# Designing a minibinder against a STAS domain-containing protein

The target is a STAS domain-containing protein from Gammaproteobacteria.

Target sequence: MTAAIERNGNTLSLSGPITGATVAALHAELLDVHGVSTISLQQVSEVDTVGVALISQLVARTTIADARPHVLGMPKGLSELCQAYRIAPDFSDFP

Starting binder sequence: SKKKIPKKIREDVKNKIIEAFPGKKEALEAEFAKVEEEYEFVDEDDEEIDEEGIKEALNAYWKIFDKFLNQ

Folding the sequences together gives this model.
């Protein structure tokens, strides 16, 4: 399964495994995130701590003033990691 | 005094970031060492763990991740 990130309108959609093995190949830093209001994880198969770090970075990049993106989906690993890290799994409180 | 953070979080986060950037281990460890000066790392059952400190430490480690991701 291949990891990917795509933009459709105001939604960033991630898919596949988003982990330390896959994240660098996404080149997420090259993606234009202006105007994005939703980050969808609904097609993500799993995350590890690096996947959570990437999602956190995308939330930061898409937050303008106090307008935070909506994070959708609960891929395998997310709820356990967020619990361990004391953050909400919809990223409403972090970064 | 330094905020107390679970050792396991530190080790899990560091190991996964190192795995994400093959060949960058020494540079990453130098950056991690700067973060780790600010905290005391304890067993996860320690009653004095600072939960807001966990968020601060994660943010610091993940800024290092972001720096290496954007190179």
């Amino acid at each position: 399964m291949t990891a990917a990130i795509e933009r459709n309108g105001n939604t960033l959609s991630l898919s596949g495994p988003i982990t330390g093995a896959t994240v660098a190949a996404l080149h997420a830093e090259l993606l234009d995130v202006h105007g994005v209001s939703t980050i969808s994880l609904q097609q993500v198969s799993e995350v590890d701590t690096v996947g959570v770090a990437l999602i956190s970075q995308l939330v930061a990049r898409t937050t303008i003033a106090d307008a935070r993106p909506h994070v959708l989906g609960m891929p395998k690993g997310l709820s356990e990691l967020c619990q361990a890290y004391r953050i909400a799994p919809d990223f409403s409180d972090f970064p | 005094s330094k905020k107390k953070i679970p050792k396991k979080i530190r080790e899990d986060v560091k190991n996964k970031i190192i795995e994400a950037f093959p060949g960058k281990k020494e540079a990453l460890e130098a950056e991690f060492a700067k973060v780790e000066e600010e905290y005391e790392f304890v067993d996860e059952d320690d009653e004095e763990i600072d939960e807001e400190g966990i968020k601060e430490a994660l943010n610091a480690y993940w800024k290092i991740f972001d720096k290496f991701l954007n190179q």

Every structure and every effect on binding described here comes from computation rather than experiment.

## 1. A20G/E51S/N70I

What happens when the binder takes on A20G/E51S/N70I? The combination is predicted to be harmless but no better, so the starting sequence remains the working design.

Binder A20, in helix 1, rests against target G20 and V50, whereas glycine only grazes target G20. In helix 3, serine gives up the salt bridge from binder E51 to target R86, while the new I70 reaches target H27. The binder also shifts on the target, so gains and losses may cancel.

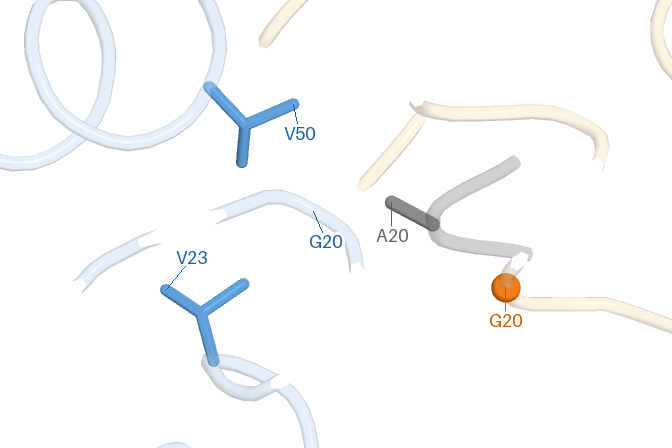
A20G is shown near target G20, V23 and V50, with the old side chain gray, the new one orange and target residues blue. Here and below, any dashes link polar atoms that lie close in one sampled model; only those that persist from model to model count as bonds in the text.

## 2. K3P

What does K3P do in a loop near the binder's N-terminus? It outperforms the starting sequence in silico by a wide margin and becomes the working design.

Neither lysine nor proline keeps a lasting contact with the target here. Elsewhere, binder L69 meets target V23, and binder W62 trades target V52 and Y85 for T49 and a hydrogen bond to S56. Proline restricts the backbone and might steady the loop, but the contacts at position 3 do not explain the gain.

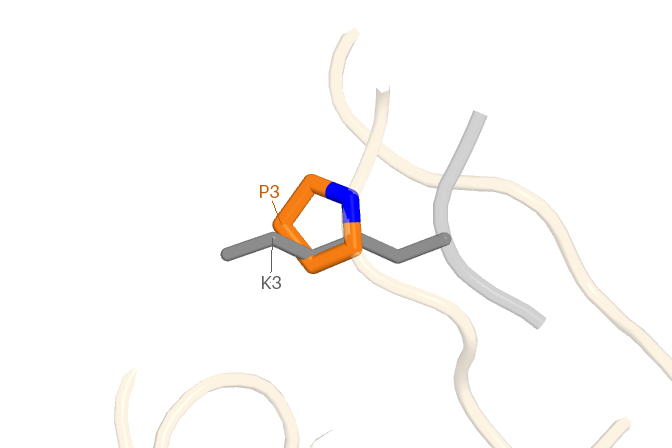
K3P is shown with no target residue near enough to draw.

## 3. D12T/K16V

How does helix 1 respond to D12T/K16V? The pair is predicted to be very harmful and is dropped.

In the working design, binder D12 hydrogen-bonds to target Y85, and binder K16 lies against target T49. The variant cannot be placed reliably on the target, so its contacts are unknown. Threonine and valine both branch close to the backbone, which tends to destabilize helices. That could contribute, though neither substitution can be singled out.

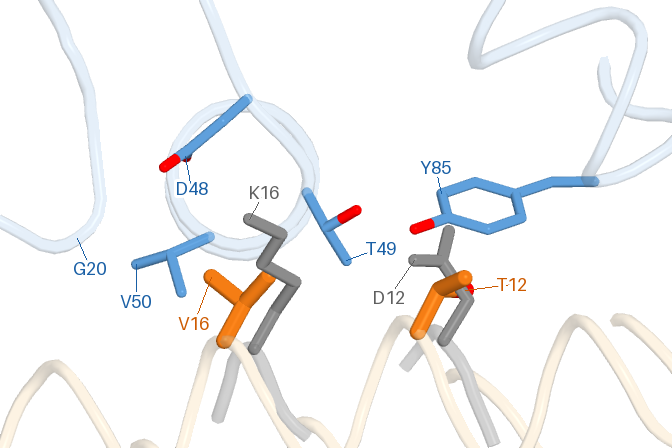
K16V and D12T are shown with target G20, D48, T49, V50 and Y85.

## 4. W62N

What follows when W62N puts a small amide in place of a tryptophan in helix 3? The variant underperforms badly in silico, and W62 stays.

The tryptophan spreads across target T49, A53, S56, Q57 and F94 and hydrogen-bonds to S56. Asparagine retains only A53, and binder K16, A20 and L69 lose contacts too. A short polar side chain probably leaves too much of this partly hydrophobic surface uncovered.

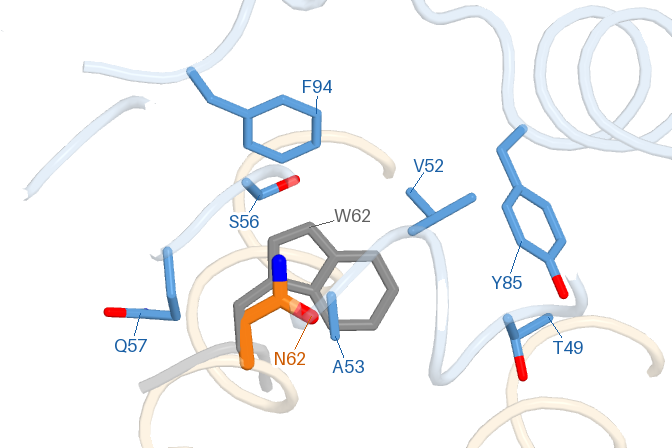
W62N is shown among target residues including T49, A53, S56, Q57 and F94.

## 5. I9V/K55R/K63Y

Where does I9V/K55R/K63Y take the design? The set is predicted to be strongly harmful and is not kept.

Binder position 9 still touches target Y85, and position 63 still only skims target Q57. Arginine at 55 exchanges lysine's salt bridge with target D93 for a hydrogen bond to the R86 backbone, lying along I87, D93 and F94. Links from binder D12 to target Y85 and from binder E44 to target R86 also vanish. These polar losses may matter, but the responsible substitution is unclear.

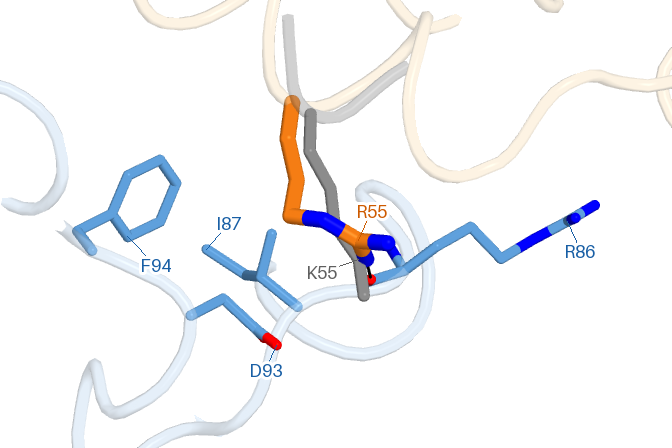
K55R is shown beside target R86, I87, D93 and F94.

## 6. I9W/L58I/N59Y

How about I9W/L58I/N59Y? It underperforms in silico, leaving the working design unchanged.

Binder positions 9 and 58 keep their contact with target Y85. Tyrosine at 59 leans on target F94 and P95, where asparagine only brushed Q57 and F94. However, binder D12 and E44 again lose their polar partners, and binder E19 comes close to target D48. Those losses and the repulsion between like charges may outweigh the added packing.

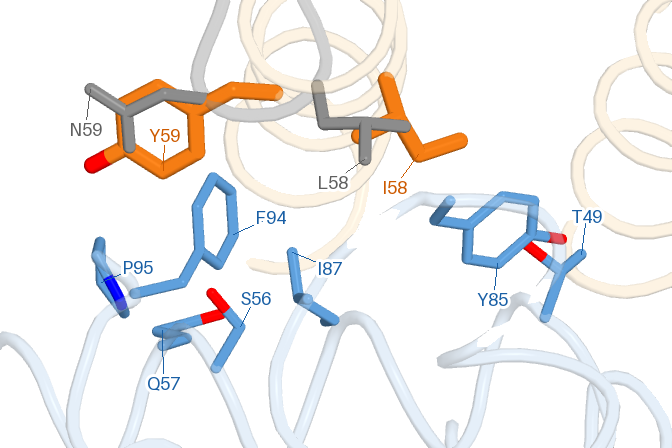
L58I and N59Y are shown with target residues including Q57, Y85, F94 and P95.

## 7. A20Q/E51I/L69K

What comes of exchanging polar and nonpolar side chains with A20Q/E51I/L69K? The result is predicted to be very harmful and is set aside.

Binder Q20 touches target G20 and A21 but no longer V50. Binder I51 meets target R86 and D93 without the charge for a salt bridge, and binder K69 leaves target V23 for A24 and a salt bridge with E29. The whole binder shifts, and its V13 and K16 lose target Y85 and T49, respectively. The new contacts apparently fail to replace the old.

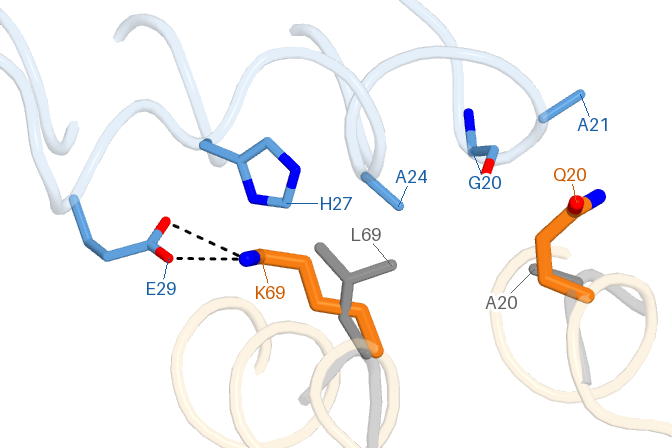
L69K and A20Q are shown near target G20, A21, A24, H27 and E29, with the old binder overlaid on the new pose.

## 8. K55I

What does K55I do on its own? It underperforms by a large margin in silico, so the lysine remains.

Isoleucine nestles against target I87, D93 and F94 but cannot form lysine's salt bridge with D93. Binder A20 also loses target V50, and binder L69 loses target V23. Hydrophobic contact seems a poor replacement for a positive charge beside this aspartate.

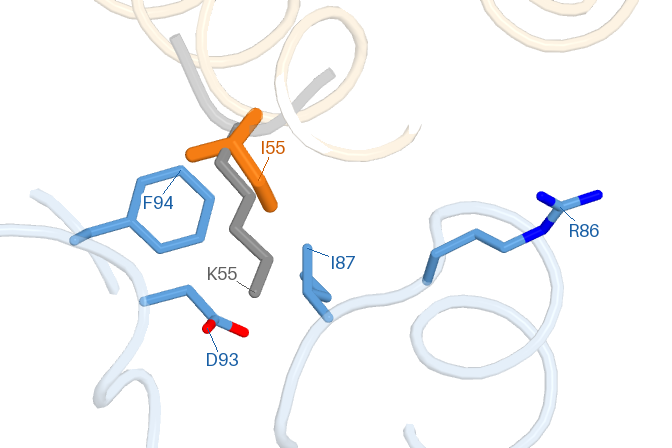
K55I is shown with target R86, I87, D93 and F94.

## 9. E51D/I54V/W62F

How does helix 3 fare with the smaller side chains of E51D/I54V/W62F? The set is predicted to be helpful, and all three substitutions enter the working design.

Binder D51 preserves the salt bridge to target R86, V54 stays against that arginine, and binder I49 now joins them. F62 gives up target T49, S56 and Q57 and sits on the nonpolar V52, A53 and F94. Unlike asparagine in round 4, phenylalanine keeps an aromatic face, which plausibly suits this patch. The credit nevertheless belongs to the group.

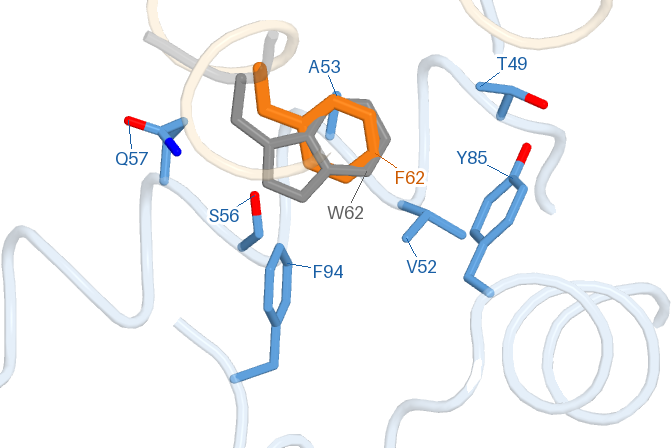
W62F is shown among target residues including V52, A53, S56 and F94.

## 10. R10A/A60S

What is the effect of R10A/A60S, in helices 1 and 3? The pair outperforms the working design in silico and is carried forward.

Neither binder position holds a steady contact with the target before or after, and binder I49 slips away from target R86. The contacts therefore do not explain the improvement. An effect on the binder's own fold is possible.

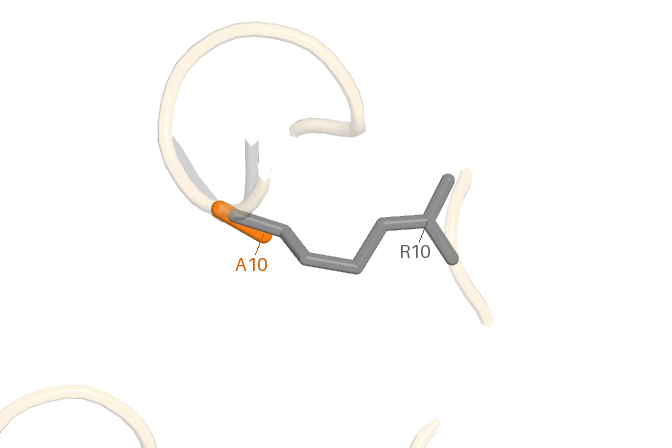
R10A is shown with no target residue within drawing range.

## 11. K55R/D66E

What if arginine returns to position 55, now as K55R/D66E? The pair is predicted to be harmless, but it offers no advantage and is not adopted.

Binder R55 loses the salt bridge to target D93, stays against R86 and F94, and hydrogen-bonds to the R86 backbone. Binder E66 touches target Q57 as aspartate did. Set beside K55I, this suggests that positive charge or polar bonding matters more than that particular salt bridge. Arginine alone may therefore not explain round 5, although the surrounding design differs.

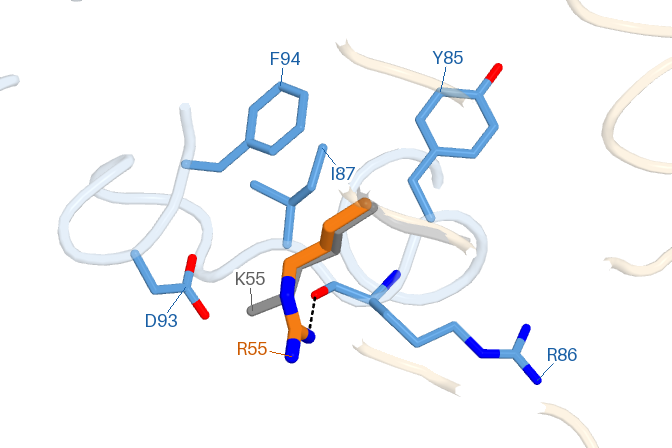
K55R is shown with target Y85, R86, I87, D93 and F94.

## 12. N70Q

What does lengthening an amide with N70Q do? The variant performs about the same in silico, and N70 is retained.

Both side chains, near the end of the binder's helix 3, lie against target E29. The extra methylene preserves the chemistry and finds no new partner, which fits the unchanged outcome.

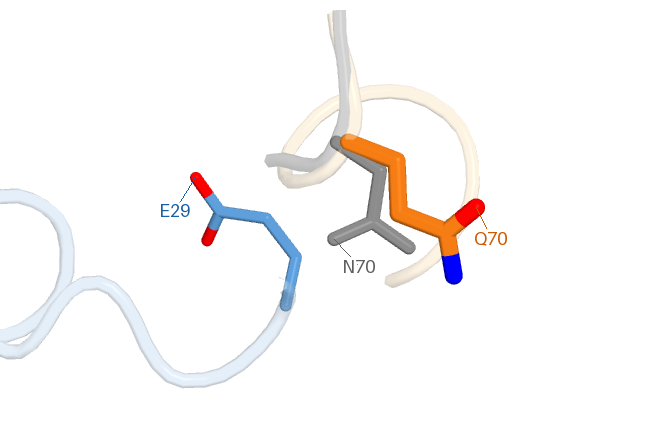
N70Q is shown next to target E29.

## 13. V13Y

How does an aromatic ring in helix 1, through V13Y, affect the design? It is predicted to be severely harmful, and valine stays.

Tyrosine touches the same target residues as valine, T49 and Y85. Farther away, binder I49 gains target R86 while binder L69 loses target V23. The ring may be too bulky to let the helices settle as before, though the local contacts do not establish this.

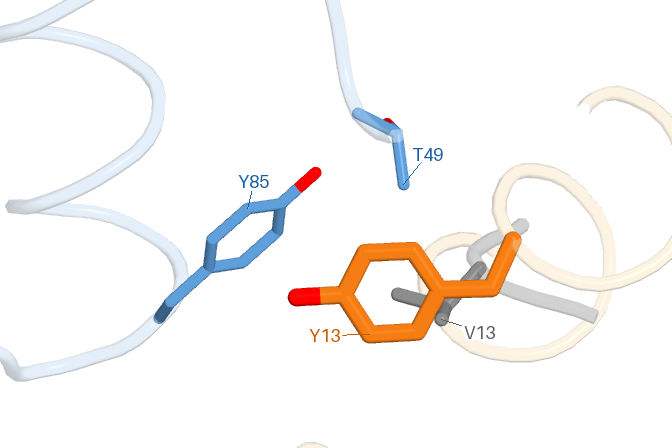
V13Y is shown with target T49 and Y85.

## 14. L58F

And a ring in helix 3, through L58F? This is predicted to be harmless, with no gain, so L58 remains.

Either side chain rests on target Y85. Around it, binder F62 gains Y85 and binder N59 hydrogen-bonds to the backbone of target D93, while binder A20, K55 and L69 give up contacts. Position 58 appears to have room for a larger hydrophobic residue without profiting from it.

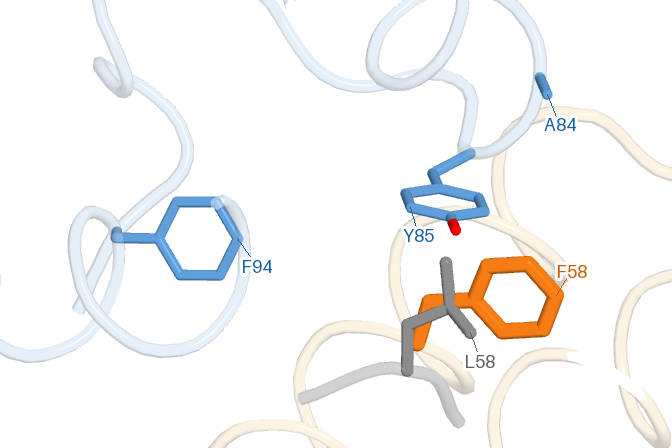
L58F is shown near target A84, Y85 and F94.

## 15. K16Q

What happens when K16Q removes a charge from helix 1? The variant runs level with the working design in silico and is not taken up.

Glutamine stays against target T49 and adds a hydrogen bond to it, while small packing changes elsewhere go both ways. The charge at binder position 16 thus seems dispensable when a long polar side chain still reaches the threonine.

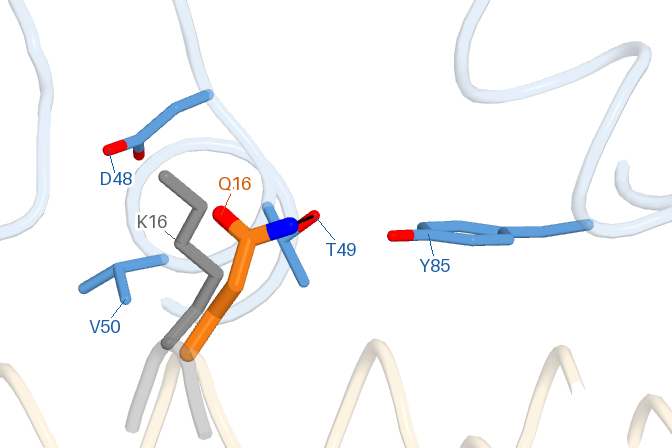
K16Q is shown with target D48, T49, V50 and Y85.

## 16. I49Q/N59W/F62T

What does I49Q/N59W/F62T bring? It underperforms heavily in silico and is discarded.

Binder Q49, in a loop, hydrogen-bonds to target R86, which isoleucine only grazed. Binder W59 spreads over target S56, Q57, A60, F94 and P95, where asparagine met just F94. Binder T62 keeps target A53 and gains Q57, including a backbone hydrogen bond, but abandons V52 and F94. Given round 4, losing the ring at 62 is a likely cause, though it is not isolated here.

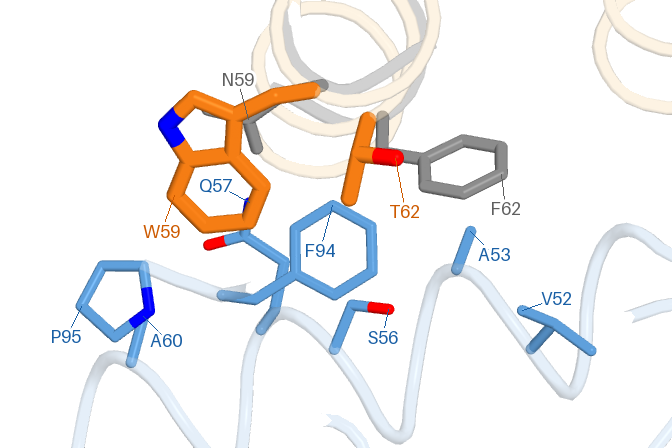
F62T and N59W are shown with target V52, A53, S56, Q57, A60, F94 and P95.

## The resulting design and what the target wants

The best design overall comes from round 10. It carries K3P/R10A/E51D/I54V/A60S/W62F, far outperforms the starting sequence in silico, and has a confidently predicted interface.

Final binder sequence: SKPKIPKKIAEDVKNKIIEAFPGKKEALEAEFAKVEEEYEFVDEDDEEIDDEGVKEALNSYFKIFDKFLNQ

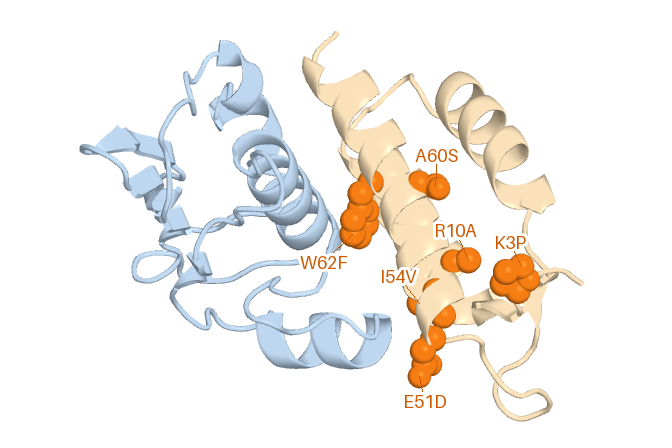
The whole final complex is shown with the target pale blue, the binder pale orange and the side chains that differ from the start as orange spheres.

The predictions favor a hydrophobic center supplied by helices 1 and 3. Binder position 62 does best with an aromatic ring, here covering target V52, A53 and F94. Binder F65, never varied, covers target V23, V50, A53 and L54, with binder A20 and L69 alongside. Binder I9, V13 and L58 gather around target Y85, where compact valine is favored at 13 and either leucine or phenylalanine serves at 58.

Around this center, the predictions favor complementary polar residues: a positive side chain at binder position 55 near target D93, and lysine or glutamine at 16 against target T49. An acid at 51 pairs with target R86, although round 1 suggests it is not indispensable. Binder positions 66 and 70 accept conservative substitutions beside target Q57 and E29, respectively. Away from the interface, proline is strongly favored at 3.

The changes to avoid, according to these predictions, are a small polar residue at 62, a bulky ring at 13 and a hydrophobic replacement for the charge at 55. New contacts elsewhere should not be expected to make up for disturbing these positions.